# An antibody built around a tryptophan

Let's begin with a tryptophan. It sits in a helix near the end of our target, a UPF0175 family protein from a Chloroflexota bacterium, and both chains of our antibody Fv gather around it. Every structure and binding outcome here is computed rather than measured.

The target: MIEQWQLNQVVKLSQQQPDLVSRAFDDFFHAHNDLWYAVVVGAYLDREINLGRAAELLGLSRAELQKRFATQGIPLRLGAQDIQDARAELQAIESWRQL

The starting design: VH: QVQLQQPGAELVKPGTSMKLSCKASGYTFTDYPMHWVKQRPGQGLEWIGMINPDTGKTKYNENFKSKATLTVDKSSSTAYMQFSSLTSEDSAVYYCVRLLLSSGSSIIALDYWGQGTTLTVSS VL: DIVLTQSPASLAVSLGQRATISCRASESAILSSLNLMHWYQQKPGQPPKLLIFRASLLASGIPVRFSGSGSRTDFTLTINPVEADDVATYYCHQLARLPTTFGSGTKLEIK

Computed backbone of the complex, before any changes:
Amino acid sequence: MIEQWQLNQVVKLSQQQPDLVSRAFDDFFHAHNDLWYAVVVGAYLDREINLGRAAELLGLSRAELQKRFATQGIPLRLGAQDIQDARAELQAIESWRQL
Amino acid sequence: QVQLQQPGAELVKPGTSMKLSCKASGYTFTDYPMHWVKQRPGQGLEWIGMINPDTGKTKYNENFKSKATLTVDKSSSTAYMQFSSLTSEDSAVYYCVRLLLSSGSSIIALDYWGQGTTLTVSS
Amino acid sequence: DIVLTQSPASLAVSLGQRATISCRASESAILSSLNLMHWYQQKPGQPPKLLIFRASLLASGIPVRFSGSGSRTDFTLTINPVEADDVATYYCHQLARLPTTFGSGTKLEIK
């Protein structure tokens, strides 16, 4: 069982030794990929991150994550930042096609 | 499935010119730029240039402008790199590589590489 | 030209441990607000293979033990855990500006 004092000390330590905590989280979530997916999806559903950031955190393209969400019944939600991200992709693609 | 077919090896004498081929299949040849990359044995990767297969327009690394000419033949889906006046410094592996530009997969990268042609310039 | 400086030049890591490879760009590797920095794996006698594109996105078929991070000028490839199949040379590559350029490479070995 995770206790509140444990979470509080991790938050405090993340401010004092950010590289240590970040590396430990990276190691933990790489070993527990299903948990990482659930955390990222939860953050997306709670509006803490957009679709583009969720896809980046999972190492997936936006299109691949959209397919997974559709299969899993997770509602697709697109905000202003998601539209801006899609426009940036198209602009970069067009820059290379016009050469 | 994507393929970029290159001849495996070429042996030529200094001072000659020669043309390396790269035959594409498994995708629409004119949709994506073709790039060429040089790698000397045990060394890093050096970009030579690129060609838009639809228009024939090219861009070159300044270091290769006088050495290489890039062309395409749309009817055979083949890209070519022609060398002028080869020297021993041109001995290397030469890769053709596709620049994938895909909004669906979000890929903007040199995603598929030919197997490379090992060019040896020797007297 | 954007110069990509990789470190270390070579790296020996025990099986099951973490390997970290750094790539620093002399100028921002941004085009249209995207980090166009990519990572490649090359084994002897083979062409480079795309691992990570746009700093952090996995190429098709690449296992999740490969990850990328960073932005603008400072980029990191992480392999965790390292497996025997990961013995190779790793290159970063920027596609933000012409001429497009590669890092000098990092050889990974198992110790």

Binder residues are always labelled heavy or light and numbered sequentially along each chain; unlabelled residues are the target's. Our tryptophan is Trp96, and its helix also offers Ala88, Glu89, Ala92, Ile93 and Arg97. The light chain also reaches a target loop around Gly59. Each mutant is made from the best design so far and compared with it.

## Along the tryptophan's helix

We start with heavy Ser106 to Lys, in CDR-H3, and light Arg54 to Gln, in CDR-L2. Both original residues hold Glu89, the serine by a hydrogen bond and the arginine by a salt bridge. So here's the deal with this mutant: it is predicted to bind worse. Its position on the target is uncertain, but glutamine cannot make that salt bridge, and a lysine elsewhere apparently doesn't compensate.

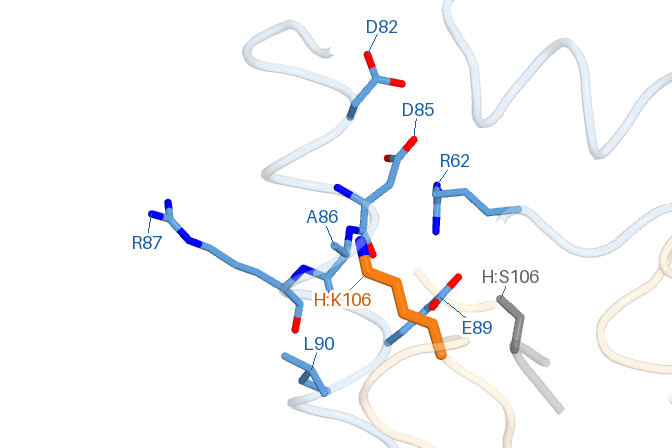
Heavy Ser106 to Lys, overlaid on the earlier pose near Glu89, with the old side chain gray, the new one orange and target residues blue. Only one of the repeated predictions is pictured each time, with dashes for its possible hydrogen bonds; some don't hold up in repeat predictions, and the text doesn't count them.

Next come heavy Asn52 to Phe and heavy Ser105 to Gln. The asparagine, in CDR-H2, hydrogen-bonds to the backbone of Arg97; the serine, in CDR-H3, just grazes Ser61. One would expect this mutant to bind more weakly. No reliable arrangement emerges, though phenylalanine's inability to offer that hydrogen bond is a plausible cause.

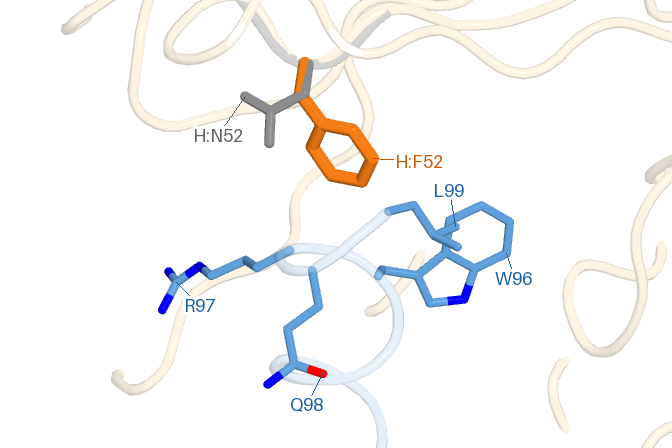
Heavy Asn52 to Phe, overlaid on the earlier pose beside Trp96 and Arg97.

Now take heavy Leu99 to Phe, in CDR-H3, and light Leu31 to Tyr, in CDR-L1. These leucines rest against Trp96 and Ala92, respectively. The predicted verdict: a regression. We have no trustworthy contacts to inspect, but either aromatic ring may be too bulky against the helix.

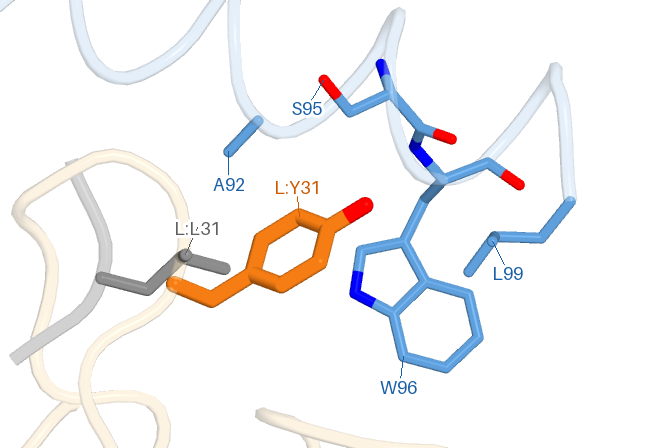
Light Leu31 to Tyr, with Ala92, Ser95 and Trp96.

Heavy Leu99 to Met changes that same Trp96 contact, and comes with light Leu57 to Gln, where CDR-L2 brushes the target around Gly59. On the matter of this pair, modelled binding suffers. The complex is again poorly defined. Perhaps leucine's particular shape suits the tryptophan, or perhaps the loop prefers a nonpolar neighbour.

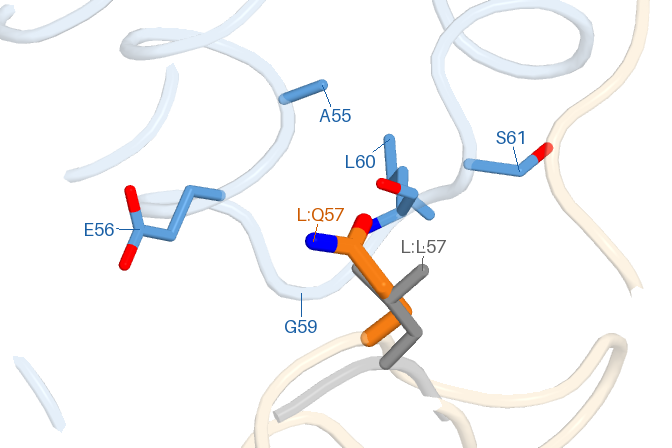
Light Leu57 to Gln, with Glu56, Gly59 and Leu60.

Consider heavy Ser106 to Tyr with light Leu95 to Tyr. The serine bonds to Glu89, while the leucine, in CDR-L3, lies against Trp96 and hydrogen-bonds to it through its own backbone. Here's the deal: predicted binding is far worse. With no dependable placement, we can only suspect that the rings crowd the helix. We still hold the starting design.

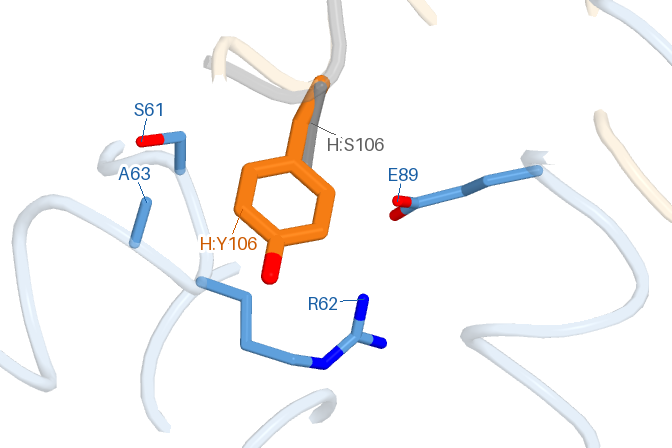
Heavy Ser106 to Tyr, overlaid on the earlier pose near Arg62, Ala63 and Glu89.

## Backbone contacts and the helix face

Now we make heavy Asn52 to Arg and light Leu58 to Arg. The asparagine bonds to Arg97's backbone; the leucine touches Gly59 and pairs with it backbone to backbone. One would expect this mutant to bind more tightly, and both changes carry forward. Those hydrogen bonds survive, and light Arg58 adds one to the backbone of target Leu58, although the heavy chain loses some packing against Arg97 and target Leu99. Arginine's long reach toward backbone carbonyls may explain the gain, but we can't credit either change alone.

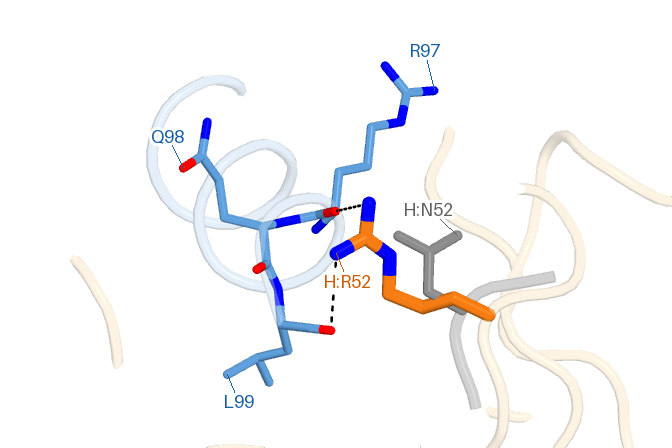
Heavy Asn52 to Arg, with target Arg97, Gln98 and Leu99.

Next are light Leu31 to Ile, where the leucine touches Ala92 and Ser95, and light Leu95 to Arg, against Trp96. The computed verdict: a large regression. The binder finds no clear position. A likely problem is the cost of burying a charge where leucine met the tryptophan.

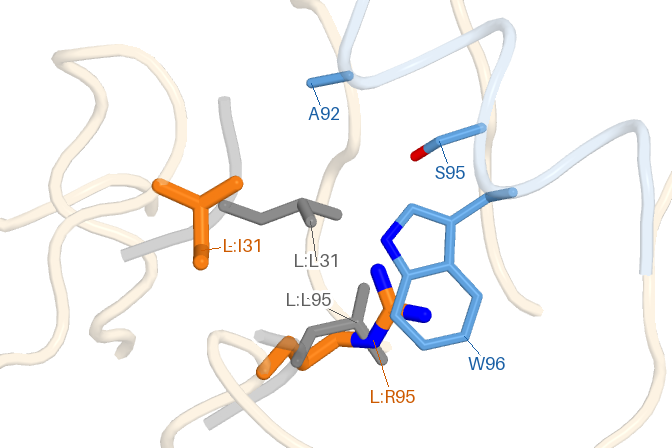
Light Leu31 to Ile and light Leu95 to Arg, with Ala92, Ser95 and Trp96.

Heavy Ile108 to Val shortens a CDR-H3 residue resting on Ile93, and light Arg58 to Ser shortens the one bonded to target Leu58 and Gly59. With these changes, predicted binding suffers. Valine touches Ile93 and Trp96, but heavy Leu101 loses Ile93. Serine keeps only the backbone pairing with Gly59, so the arginine's extra bond may be missed.

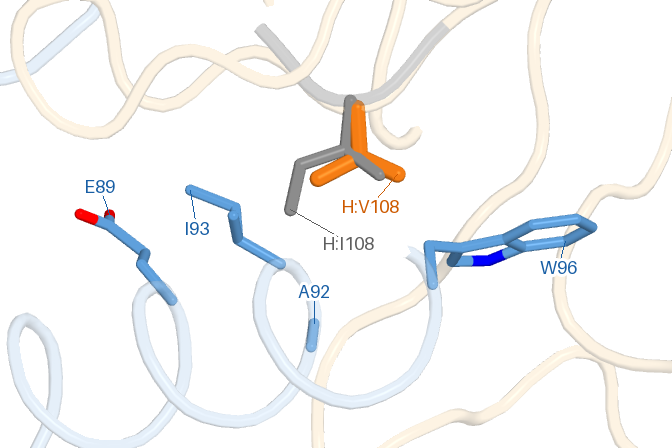
Heavy Ile108 to Val, with Ala92, Ile93 and Trp96.

We turn to light Ser32 to Gly and light Leu98 to Phe. The serine sits against Gln91 and Ala92, the leucine against Trp96 and target Leu99. Here's the deal with this pair: it binds worse in the prediction. Phenylalanine keeps the leucine's partners, while glycine makes no lasting contact, and packing shifts elsewhere. Losing that CDR-L1 side chain seems the simplest explanation.

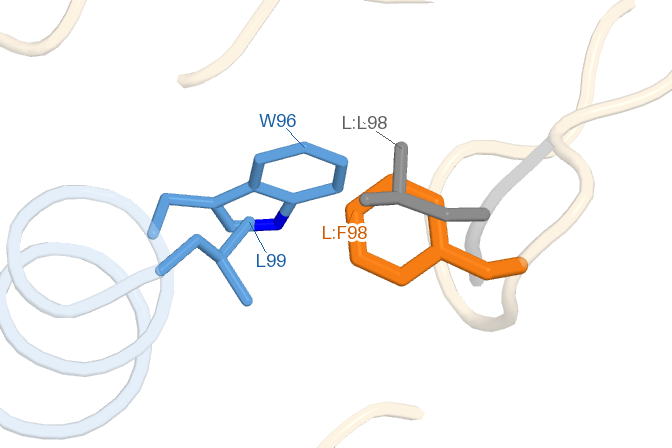
Light Leu98 to Phe, with target Trp96 and Leu99.

Now for heavy Ser105 to Tyr and light Leu34 to Val. The serine only skims Ser61; the leucine, in CDR-L1, covers Ala88 and Glu89. One would expect tighter binding here, and we keep both changes. Tyrosine reaches Ala63 and Glu64 and hydrogen-bonds to Lys67. Valine retains the leucine's contacts and adds Ala92. CDR-H3 also gains packing on Glu89, Ala92 and Arg97, though heavy Leu101 leaves Ile93. Perhaps the smaller valine lets the helix settle while tyrosine widens the interface.

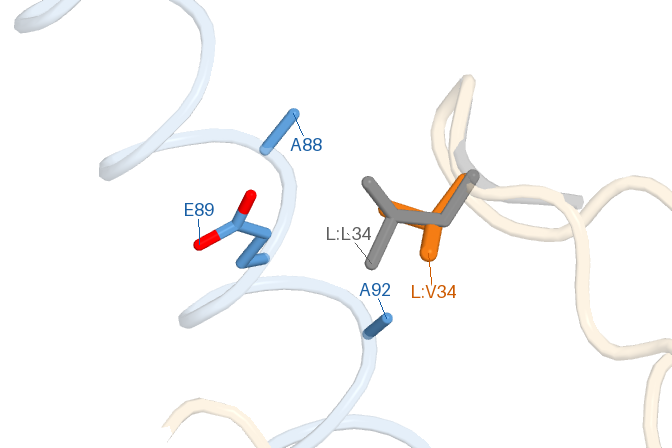
Light Leu34 to Val, with Ala88, Glu89 and Ala92.

Take heavy Leu101 to Lys with light Leu31 to Ala. The heavy leucine lies across Trp96 and Arg97, and the light one meets Ala92. The predicted verdict: a steep drop from the best design so far. No convincing complex forms. Lysine would put a positive charge beside Arg97 and alanine would remove hydrophobic surface, so either could be responsible.

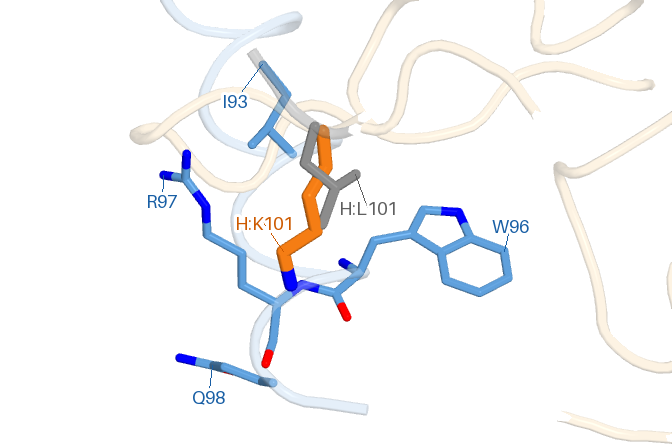
Heavy Leu101 to Lys, overlaid on the earlier pose near Ile93, Trp96 and Arg97.

## The Gly59 loop and the patch around Glu89

Here we have heavy Ile108 to Leu and light Leu57 to Phe. By now the isoleucine contacts Ala92, Ile93 and Trp96, and the light leucine contacts Leu60 and Ser61. On the matter of these changes, computed binding suffers badly. Yet both new residues keep the same partners, so the contacts don't explain the loss.

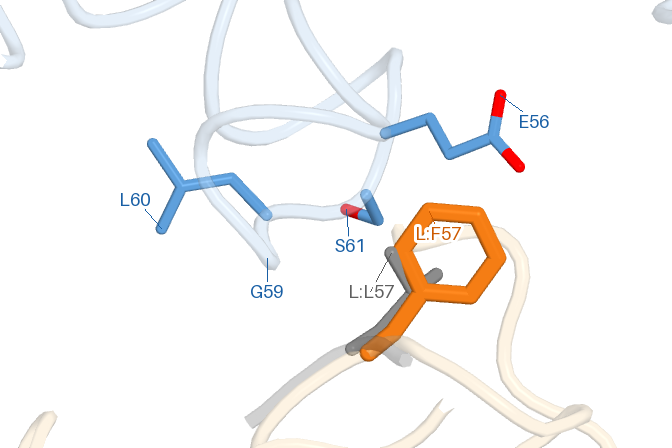
Light Leu57 to Phe, with Gly59, Leu60 and Ser61.

Light Leu57 to Val revisits that spot against Leu60 and Ser61, together with light Ser32 to Thr, against Gln91 and Ala92. So here's the deal: this mutant is predicted to bind better, and both changes stay. Valine holds the same loop residues, and neighbouring light Arg58 settles against Gly59. Threonine keeps Gln91 and trades Ala92 for Ala88, hydrogen-bonding to its backbone. That bond and a snugger loop may outweigh packing lost elsewhere on Ala92 and Glu89.

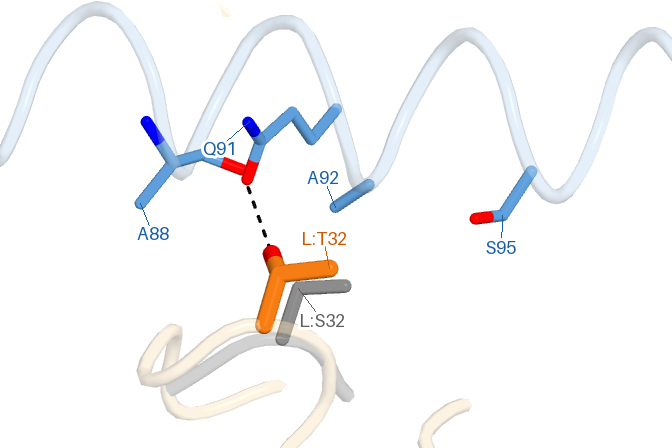
Light Ser32 to Thr, with Ala88, Gln91 and Ala92.

Within CDR-H3, we try heavy Gly104 to Asn and heavy Ser106 to Trp. The glycine hardly reaches Ala63, while the serine nestles against Glu89 and bonds to it. One would expect this mutant to bind far more weakly. Asparagine remains peripheral. The new tryptophan spreads over Arg62, Ala63, Ala86 and Glu89, but the hydrogen bond is gone. Covering a carboxylate while removing its polar partner is probably costly.

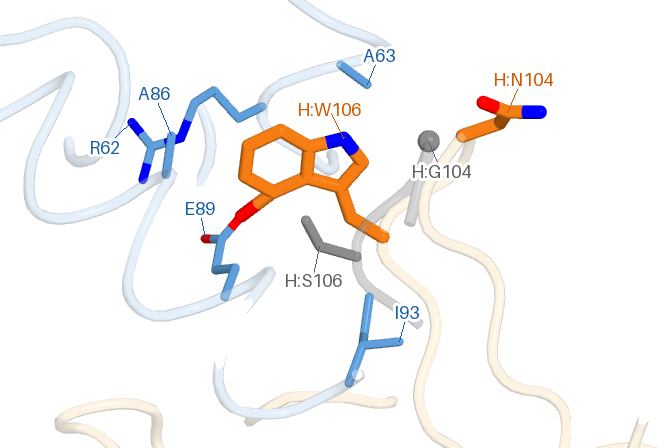
Heavy Ser106 to Trp and heavy Gly104 to Asn, with Arg62, Ala63 and Glu89.

## Trp96 and the charged rim

Next come heavy Leu99 to Ile, against Trp96, and heavy Ser103 to Lys, where the serine hydrogen-bonds to Arg97. The modelled verdict: a regression. Isoleucine still meets Trp96, but heavy Met50 shifts from it to target Leu99. Lysine lies along Leu90 and Ile93, with its charge close to Arg97. Exchanging a hydrogen bond for repulsion is a likely penalty.

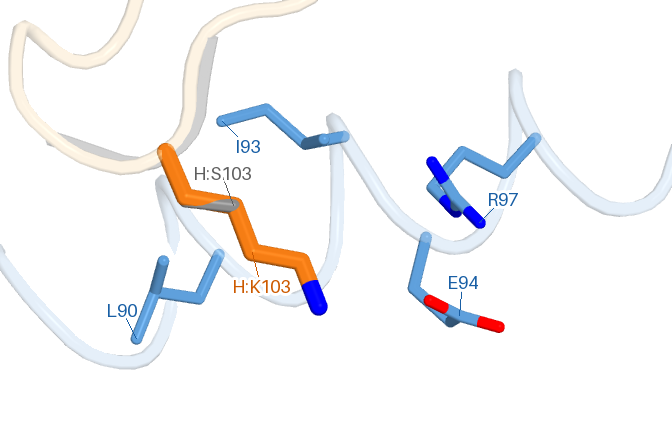
Heavy Ser103 to Lys, with Leu90, Ile93 and Arg97.

Light Arg54 to Ile changes Glu89's salt-bridge partner, and light Leu95 to Met changes a neighbour of Trp96. As for predicted binding, it suffers greatly. Methionine preserves both the packing and the backbone bond to Trp96, whereas isoleucine has no consistent contact, and light Thr32 loses its packing against Ala88. The missing salt bridge is the leading suspect, though every mutant altering light Leu95 has fared badly.

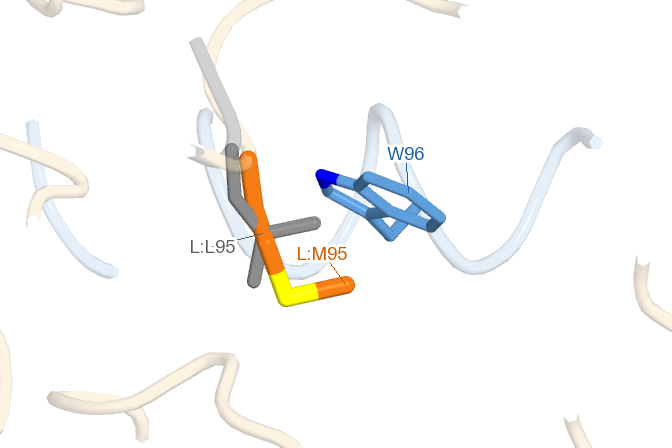
Light Leu95 to Met, with Trp96.

Now consider heavy Tyr105 to Leu and light Ser56 to His. The tyrosine currently rests on Ala63; the serine skirts Glu56, Gly59 and Leu60. Here's the deal this time: predicted binding is about the same, and neither change is kept. Leucine merely grazes Ser61 and heavy Ser106 loses its packing against Glu89, while histidine leans on Glu56. The losses and the gain may cancel.

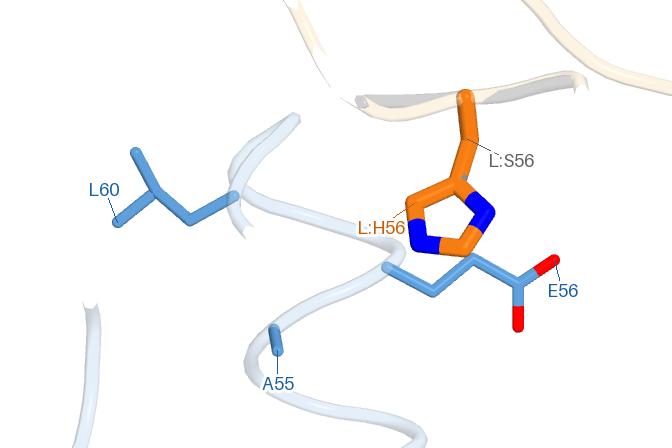
Light Ser56 to His, with target Ala55, Glu56 and Leu60.

Take heavy Ser103 to Trp with heavy Ile107 to Phe. The serine bonds to Arg97, and the isoleucine scarcely meets Ile93. One would expect weaker binding than with the best design so far. Tryptophan covers Leu90, Ile93 and Arg97 without the hydrogen bond, and phenylalanine stays marginal. Added surface seems a poor substitute for that polar contact.

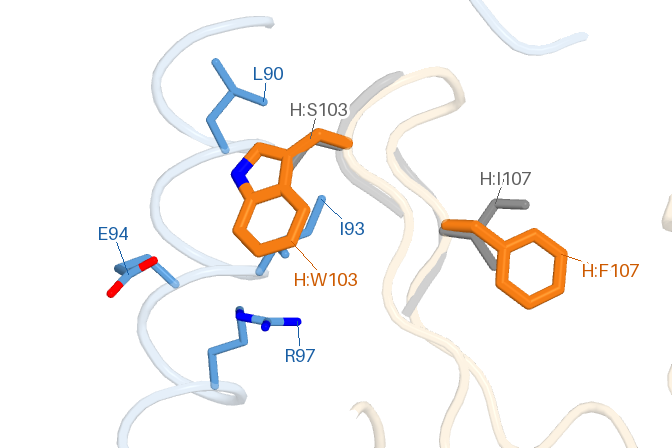
Heavy Ser103 to Trp and heavy Ile107 to Phe, with Leu90, Ile93 and Arg97.

## The whole interface

The best design overall carries heavy Asn52 to Arg, heavy Ser105 to Tyr, light Ser32 to Thr, light Leu34 to Val, light Leu57 to Val and light Leu58 to Arg. It is predicted to bind far better than the start, with a confidently modelled interface.

Its sequence: VH: QVQLQQPGAELVKPGTSMKLSCKASGYTFTDYPMHWVKQRPGQGLEWIGMIRPDTGKTKYNENFKSKATLTVDKSSSTAYMQFSSLTSEDSAVYYCVRLLLSSGYSIIALDYWGQGTTLTVSS VL: DIVLTQSPASLAVSLGQRATISCRASESAILTSVNLMHWYQQKPGQPPKLLIFRASVRASGIPVRFSGSGSRTDFTLTINPVEADDVATYYCHQLARLPTTFGSGTKLEIK

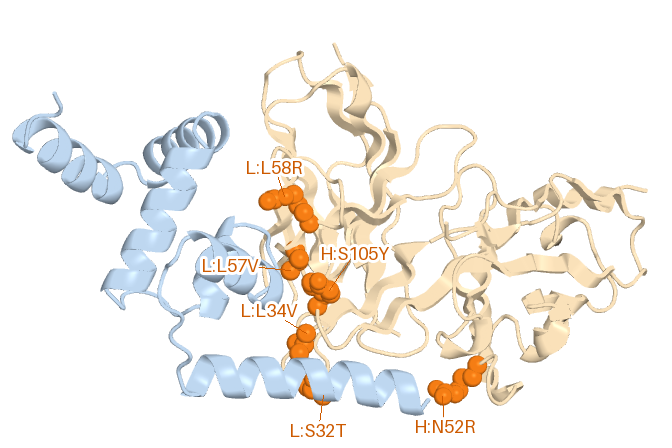
The final complex, with the target pale blue, the binder pale orange and side chains that differ from the start as orange spheres.

So what does this target want? The changes come in pairs, so preferences at single positions are inferences. The predictions favor a closely fitted, largely hydrophobic pocket for Trp96, built from heavy His35, Met50, Leu99, Leu101 and Ile108, and light Leu95 and Leu98. Along the helix, they favor modest side chains: light Leu31, Thr32 and Val34.

Around that core, they favor polar partners: light Arg54 and heavy Ser106 for Glu89, and heavy Ser103 and heavy Arg52 for Arg97. At the Gly59 loop, they favor compact light Val57 beside the hydrogen-bonding light Arg58. Heavy position 105 appears more tolerant, taking tyrosine or leucine. In the framework, light Arg18 pairs with Asp26 and Asp27, and light Asn80 bonds to Asp27, though no mutant tests them.

The predictions argue against putting charges or aromatic bulk in the tryptophan pocket, giving up the Glu89 salt bridge, or replacing the hydrogen-bonding serines of CDR-H3 with large residues. Even swaps between leucine and isoleucine around Trp96 deserve caution.